# Design review: an antibody Fv against a BRCT domain-containing protein

The target is a BRCA1 C Terminus (BRCT) domain-containing protein from Desulfobulbaceae.

Target sequence, possibly a single domain: MSLTEYFANSENREMIASLLDLGLTIETVVQGNSENNPLEGAIFLFTGSLSQMSRNEAKQLVKDLGGRVVSGLSKKVTHLVAGEKAGSKLKKAAELGVTVVDESAFLRIVGRT

Starting Fv, numbered sequentially along each chain: VH: QVQLLESGAELARPGASVKLSCKASGYTFPKYAMQWVRQRPGQGLEWIGAIYPGNGETRYSQKFKGKATLTADTSSSTASMQLSSLASEDSAVYYCARAGPLFLYWGQGTSVTVSS VL: DIQMTQSPSSLSASLGGKVTITCKANQDVSNFVAWYQHKPGKGPRLLIYYANLLASGISSRFSGSGSGRDYSFSISNLEPEDAATYYCLQEYSDPWTFGGGTKLEIK

All structures and outcomes here are computed predictions, not laboratory measurements.

## Round 1: VL L53F

With VL L53F introduced, predicted affinity rises, and this becomes the working design. The CDR-L2 leucine touches only target H79, whereas phenylalanine also reaches T78 and T99, so the broader ring probably covers this patch better. VH L102 also gains a backbone hydrogen bond with target R108.

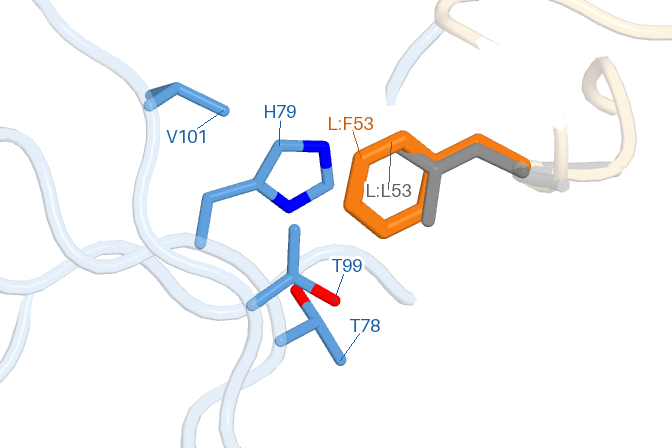
VL L53F near target T78, H79, T99 and V101, with the old side chain gray, the new one orange and target residues blue. Here and below, any dashes link polar atoms that lie close in one sampled model; a bond that most other predictions lack is treated as absent in the text.

## Round 2: VH G100R + VH Y105V

VH G100R + VH Y105V pushes predicted binding sharply downward. Arginine presses against target R108 and G111, which glycine only grazes, while valine gives up tyrosine's light contact around target N36. The pose shifts and neighbouring CDR-H3 contacts break, suggesting too little room for arginine.

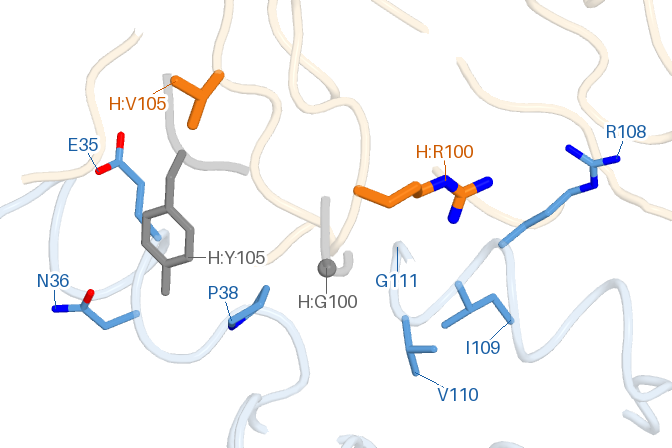
VH G100R + VH Y105V with target E35, N36, P38 and R108 to G111.

## Round 3: VH Y52D

When VH Y52D is applied, binding is expected to weaken. The CDR-H2 tyrosine lies against target R112, but aspartate makes no lasting contact despite its complementary charge. It may be too short to replace the ring.

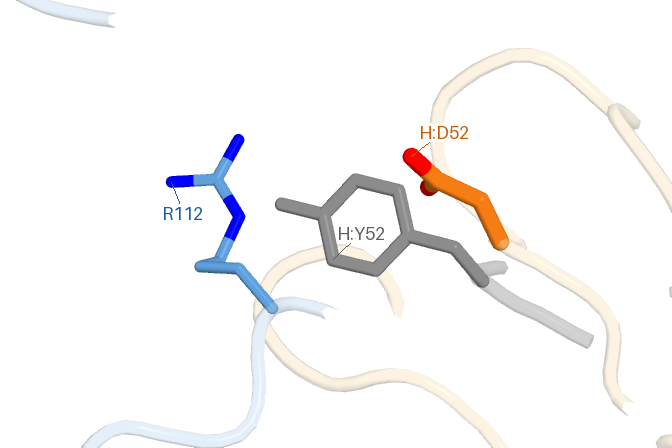
VH Y52D with target R112.

## Round 4: VH A99S + VH P101W

With VH A99S + VH P101W introduced, modelled affinity falls steeply. Serine keeps alanine's contact with target G111 and adds a hydrogen bond to the T113 backbone. Tryptophan keeps target I109 but trades P38 for R108. The pose moves and VL E91 loses its salt bridge to target R108, plausibly because CDR-H3 is crowded.

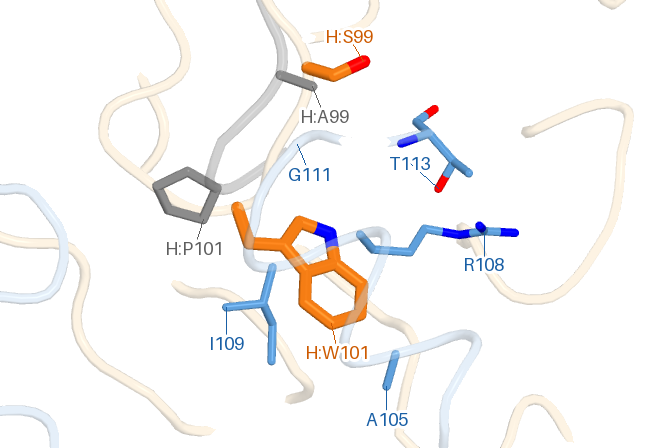
VH A99S + VH P101W with target A105, R108, I109, G111 and T113.

## Round 5: VH Y32H + VL F53W

VH Y32H + VL F53W drives computed binding far lower. In CDR-H1, histidine retains target L65 but loses V110 and G111. Tryptophan, though larger than phenylalanine, keeps only target H79, and VL Y49 loses its hydrogen bond there. Either mutation could be responsible.

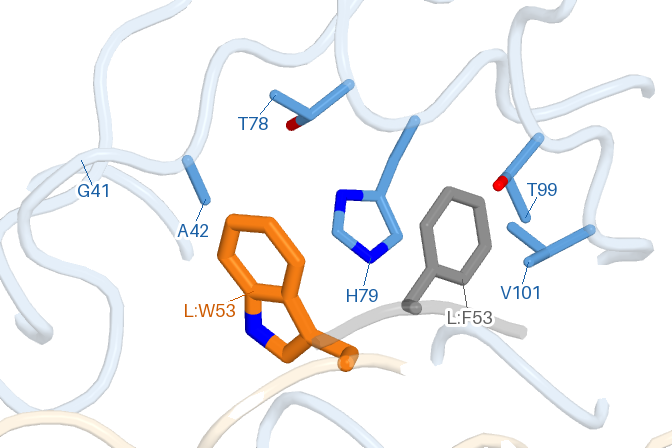
VL F53W with target T78, H79, T99 and V101.

## Round 6: VH Y32G + VL Y50S

When VH Y32G + VL Y50S is applied, binding is predicted to weaken greatly. Glycine abandons target L65 and V110 and only skims G111. Serine loses the ring's contacts with target T99, V101 and A105. The Fv shifts, probably for want of this hydrophobic support.

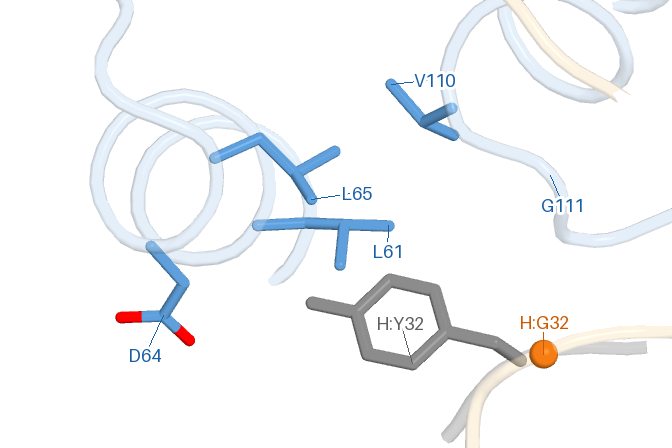
VH Y32G with target L61, D64, L65, V110 and G111.

## Round 7: VL Y49N + VL F53K

With VL Y49N + VL F53K introduced, predicted affinity drops sharply. The framework tyrosine hydrogen-bonds to target H79 and rests on I109, while phenylalanine covers target T78, H79 and T99. Neither polar replacement holds a contact and the Fv docks differently, suggesting that one or both rings anchor it.

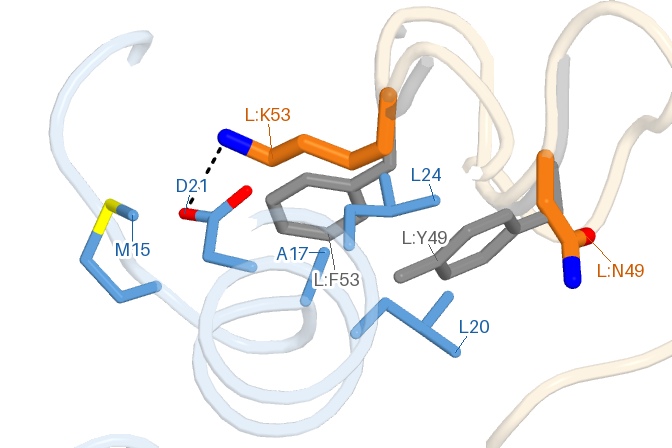
VL Y49N + VL F53K with target M15, A17, L20, D21 and L24.

## Round 8: VH A99W + VH P101Y

VH A99W + VH P101Y sends modelled binding steeply downward. Tryptophan loses alanine's contact with target G111, and tyrosine lies on target R108 and I109, leaving P38. As in round 4, added bulk appears to displace the Fv, and the VL E91 salt bridge breaks.

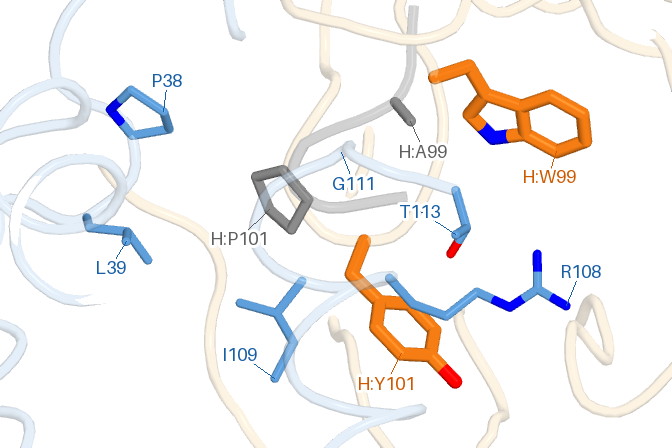
VH A99W + VH P101Y with target P38, L39, R108, I109, G111 and T113.

## Round 9: VH A99N + VH G100M

When VH A99N + VH G100M is applied, much weaker binding is expected. Asparagine exchanges contact with target G111 for a hydrogen bond to the T113 backbone, and methionine settles against target P38 and L65. These gains apparently cannot offset a shifted pose that loosens the hold of VL E91 on target R108.

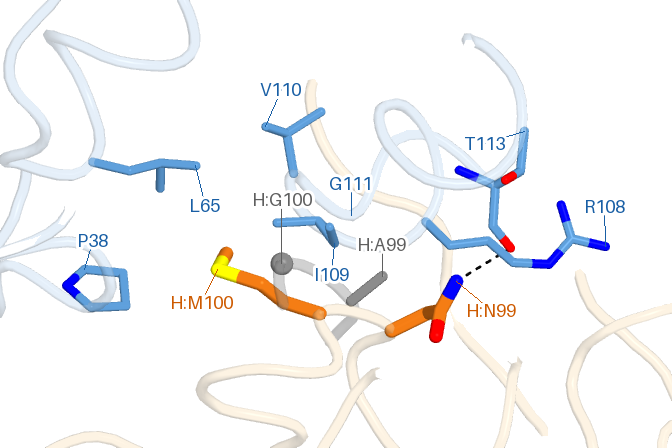
VH A99N + VH G100M with target P38, L65, R108 to G111 and T113.

## Round 10: VH Y105S + VL Y50F

With VH Y105S + VL Y50F introduced, predicted affinity holds about steady, and the pair is not kept. Serine, like the tyrosine it replaces, only brushes the target. Phenylalanine preserves the packing against target T99, V101 and A105, suggesting that the ring matters more here than the hydroxyl. The VL E91 salt bridge and VH L102 hydrogen bond both disappear, so their loss alone is unlikely to explain earlier declines.

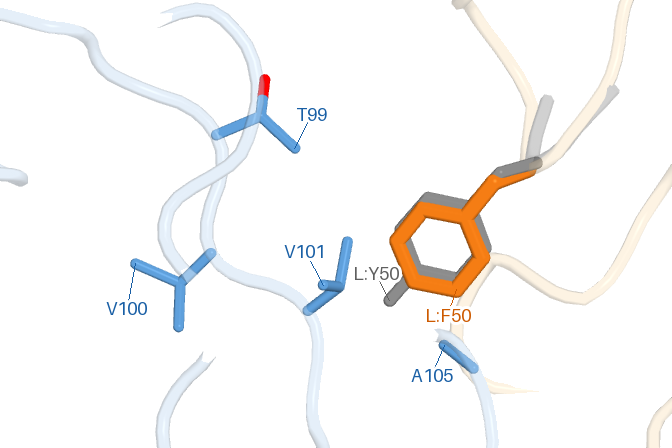
VL Y50F with target T99, V100, V101 and A105.

## Round 11: VH G100N + VL Y49R

VH G100N + VL Y49R pushes computed binding far down. The mutations add a side chain close to the target surface and remove the ring that meets target H79 and I109. No reliable pose emerges, so new contacts cannot explain the result.

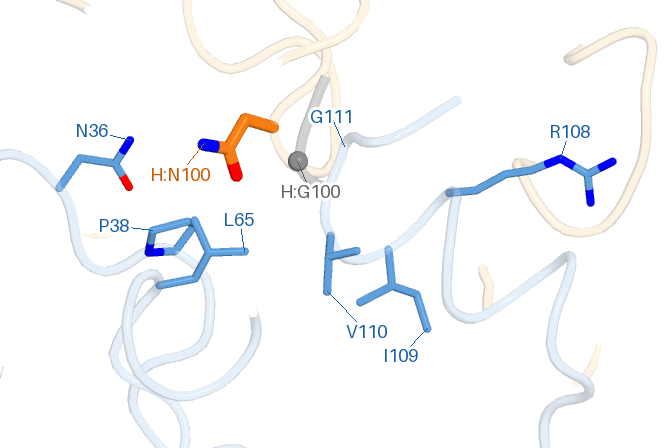
VH G100N with target N36, P38, L65 and R108 to G111.

## Round 12: VL E91D + VL W96Y

When VL E91D + VL W96Y is applied, binding is predicted to strengthen, and both join the working design. Aspartate preserves glutamate's salt bridge, packing and backbone hydrogen bond with target R108. Tyrosine lies against that arginine as tryptophan does but adds a hydrogen bond, and the VL Y92 backbone adds another. CDR-L3 seems to fit the arginine better, even with the like-charged VH R59 now nearby.

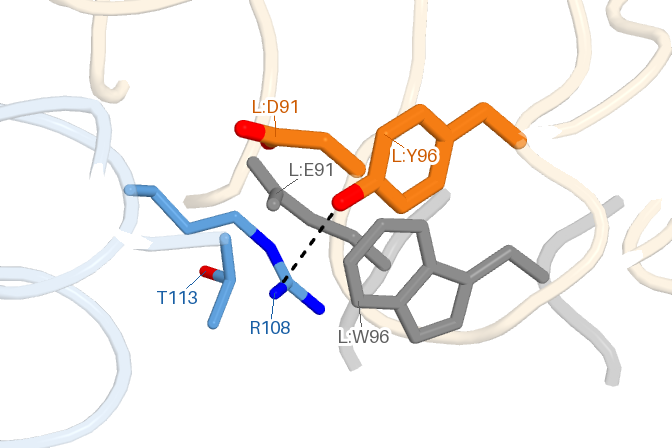
VL E91D + VL W96Y with target R108 and T113.

## Round 13: VH P101Q + VL F53L

With VH P101Q + VL F53L introduced, modelled affinity falls a long way. Glutamine loses proline's contact with target P38 and only skims R108 and I109. Leucine keeps target H79 and T99 but misses T78. Reversing round 1 probably contributes, and losing proline's rigidity may too.

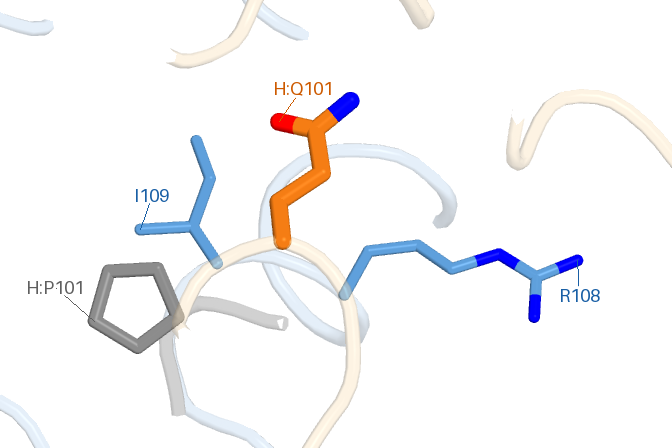
VH P101Q with target R108 and I109.

## Round 14: VL N52K + VL A55I

VL N52K + VL A55I moves predicted binding upward, and both are carried forward. Neither original CDR-L2 residue holds a target contact. Lysine now touches and hydrogen-bonds to target T99, isoleucine reaches target P38, and VH P101 and VL Y49 pick up target L39. The wider footprint plausibly explains the gain, which comes despite losing the VL D91 salt bridge.

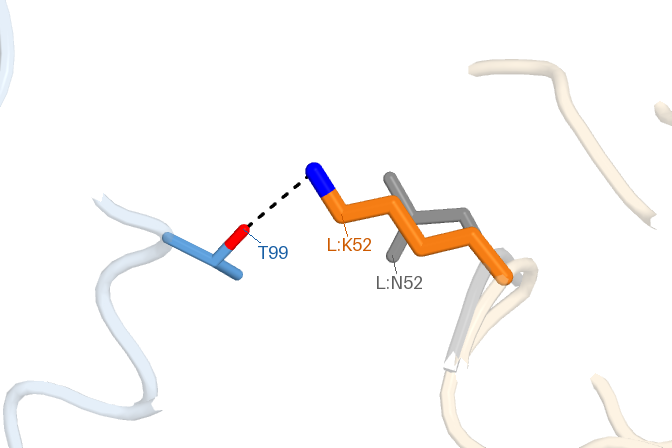
VL N52K with target T99.

## Round 15: VL F32L + VL S56D

When VL F32L + VL S56D is applied, binding is expected to weaken. In CDR-L1, leucine keeps target A105 but loses S104 and R108. Aspartate retains serine's contacts with target P38 and E40, placing one acid beside another. Reduced helix coverage, charge repulsion or both may be the cause.

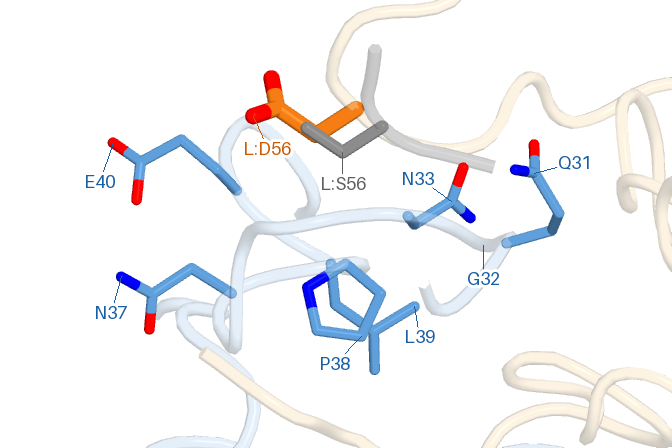
VL S56D with target N37, P38, L39 and E40.

## Round 16: VH A99I + VL S56G

With VH A99I + VL S56G introduced, computed affinity drops steeply. Isoleucine loses target G111 and scarcely reaches T113. Glycine keeps the backbone hydrogen bond to target P38 but sheds serine's packing against P38 and E40. Either loss could matter.

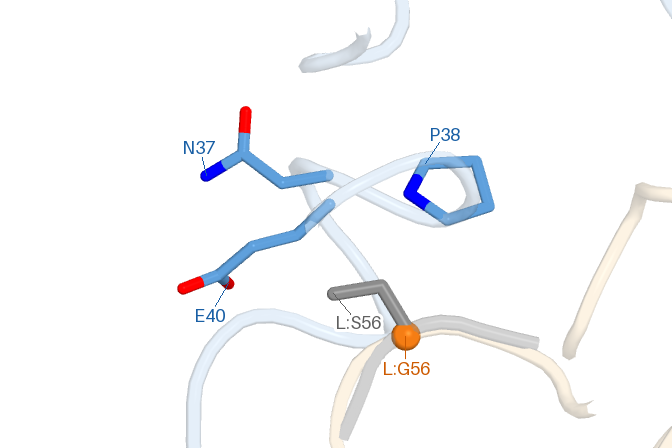
VL S56G with target N37, P38 and E40.

## Round 17: VL D91S

VL D91S leaves predicted binding basically where it is and is not adopted. Serine keeps the backbone hydrogen bond to target R108 but not the packing. VL Y92 and VL Y96 lose their hydrogen bonds to that arginine, and VH R59 loses its bond to target T113. The contacts do not explain why this costs so little.

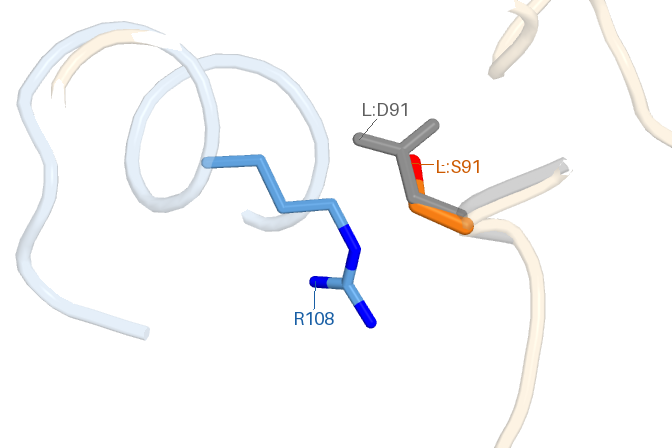
VL D91S with target R108.

## The resulting design and the target's preferences

The best design comes from round 14 and carries VL N52K + L53F + A55I + E91D + W96Y, with VH unchanged. It is predicted to bind far better than the starting Fv, through a confidently modelled interface.

Final sequence: VH: QVQLLESGAELARPGASVKLSCKASGYTFPKYAMQWVRQRPGQGLEWIGAIYPGNGETRYSQKFKGKATLTADTSSSTASMQLSSLASEDSAVYYCARAGPLFLYWGQGTSVTVSS VL: DIQMTQSPSSLSASLGGKVTITCKANQDVSNFVAWYQHKPGKGPRLLIYYAKFLISGISSRFSGSGSGRDYSFSISNLEPEDAATYYCLQDYSDPYTFGGGTKLEIK

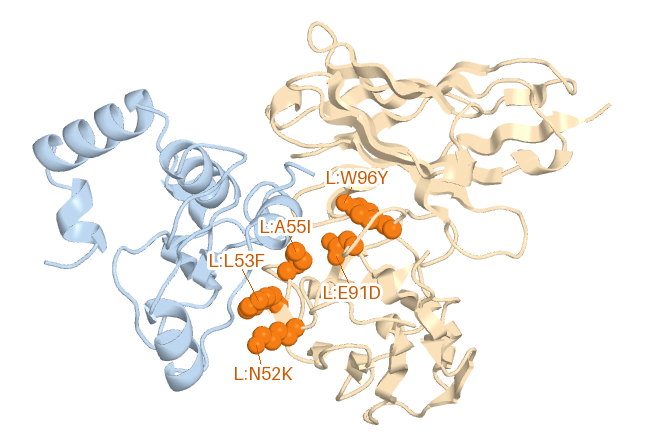
The final complex, with the target pale blue, the binder pale orange and side chains that differ from the start as orange spheres.

The predictions favor aromatic coverage: VL Y49 and F53 around target H79, tyrosine or phenylalanine at VL 50 against target V101, VL F32 along the target helix at A105, VH Y32 on target L65, and VH Y52 on target R112. Of these, only VL 53 and VH 52 are tested in isolation.

They also favor lysine at VL 52 together with isoleucine at VL 55, reaching target T99 and P38, and aspartate at VL 91 together with tyrosine at VL 96, around target R108. Credit within each pair is unresolved, and the charge at VL 91 appears dispensable. Serine remains the best-supported choice at VL 56.

In CDR-H3, the predictions favor compact VH A99, G100 and P101, near target P38 and R108 to G111. Every design that enlarges one of them fares far worse, although each carries a second mutation. The changes to avoid are adding bulk at these positions and replacing the interface rings with small or charged side chains.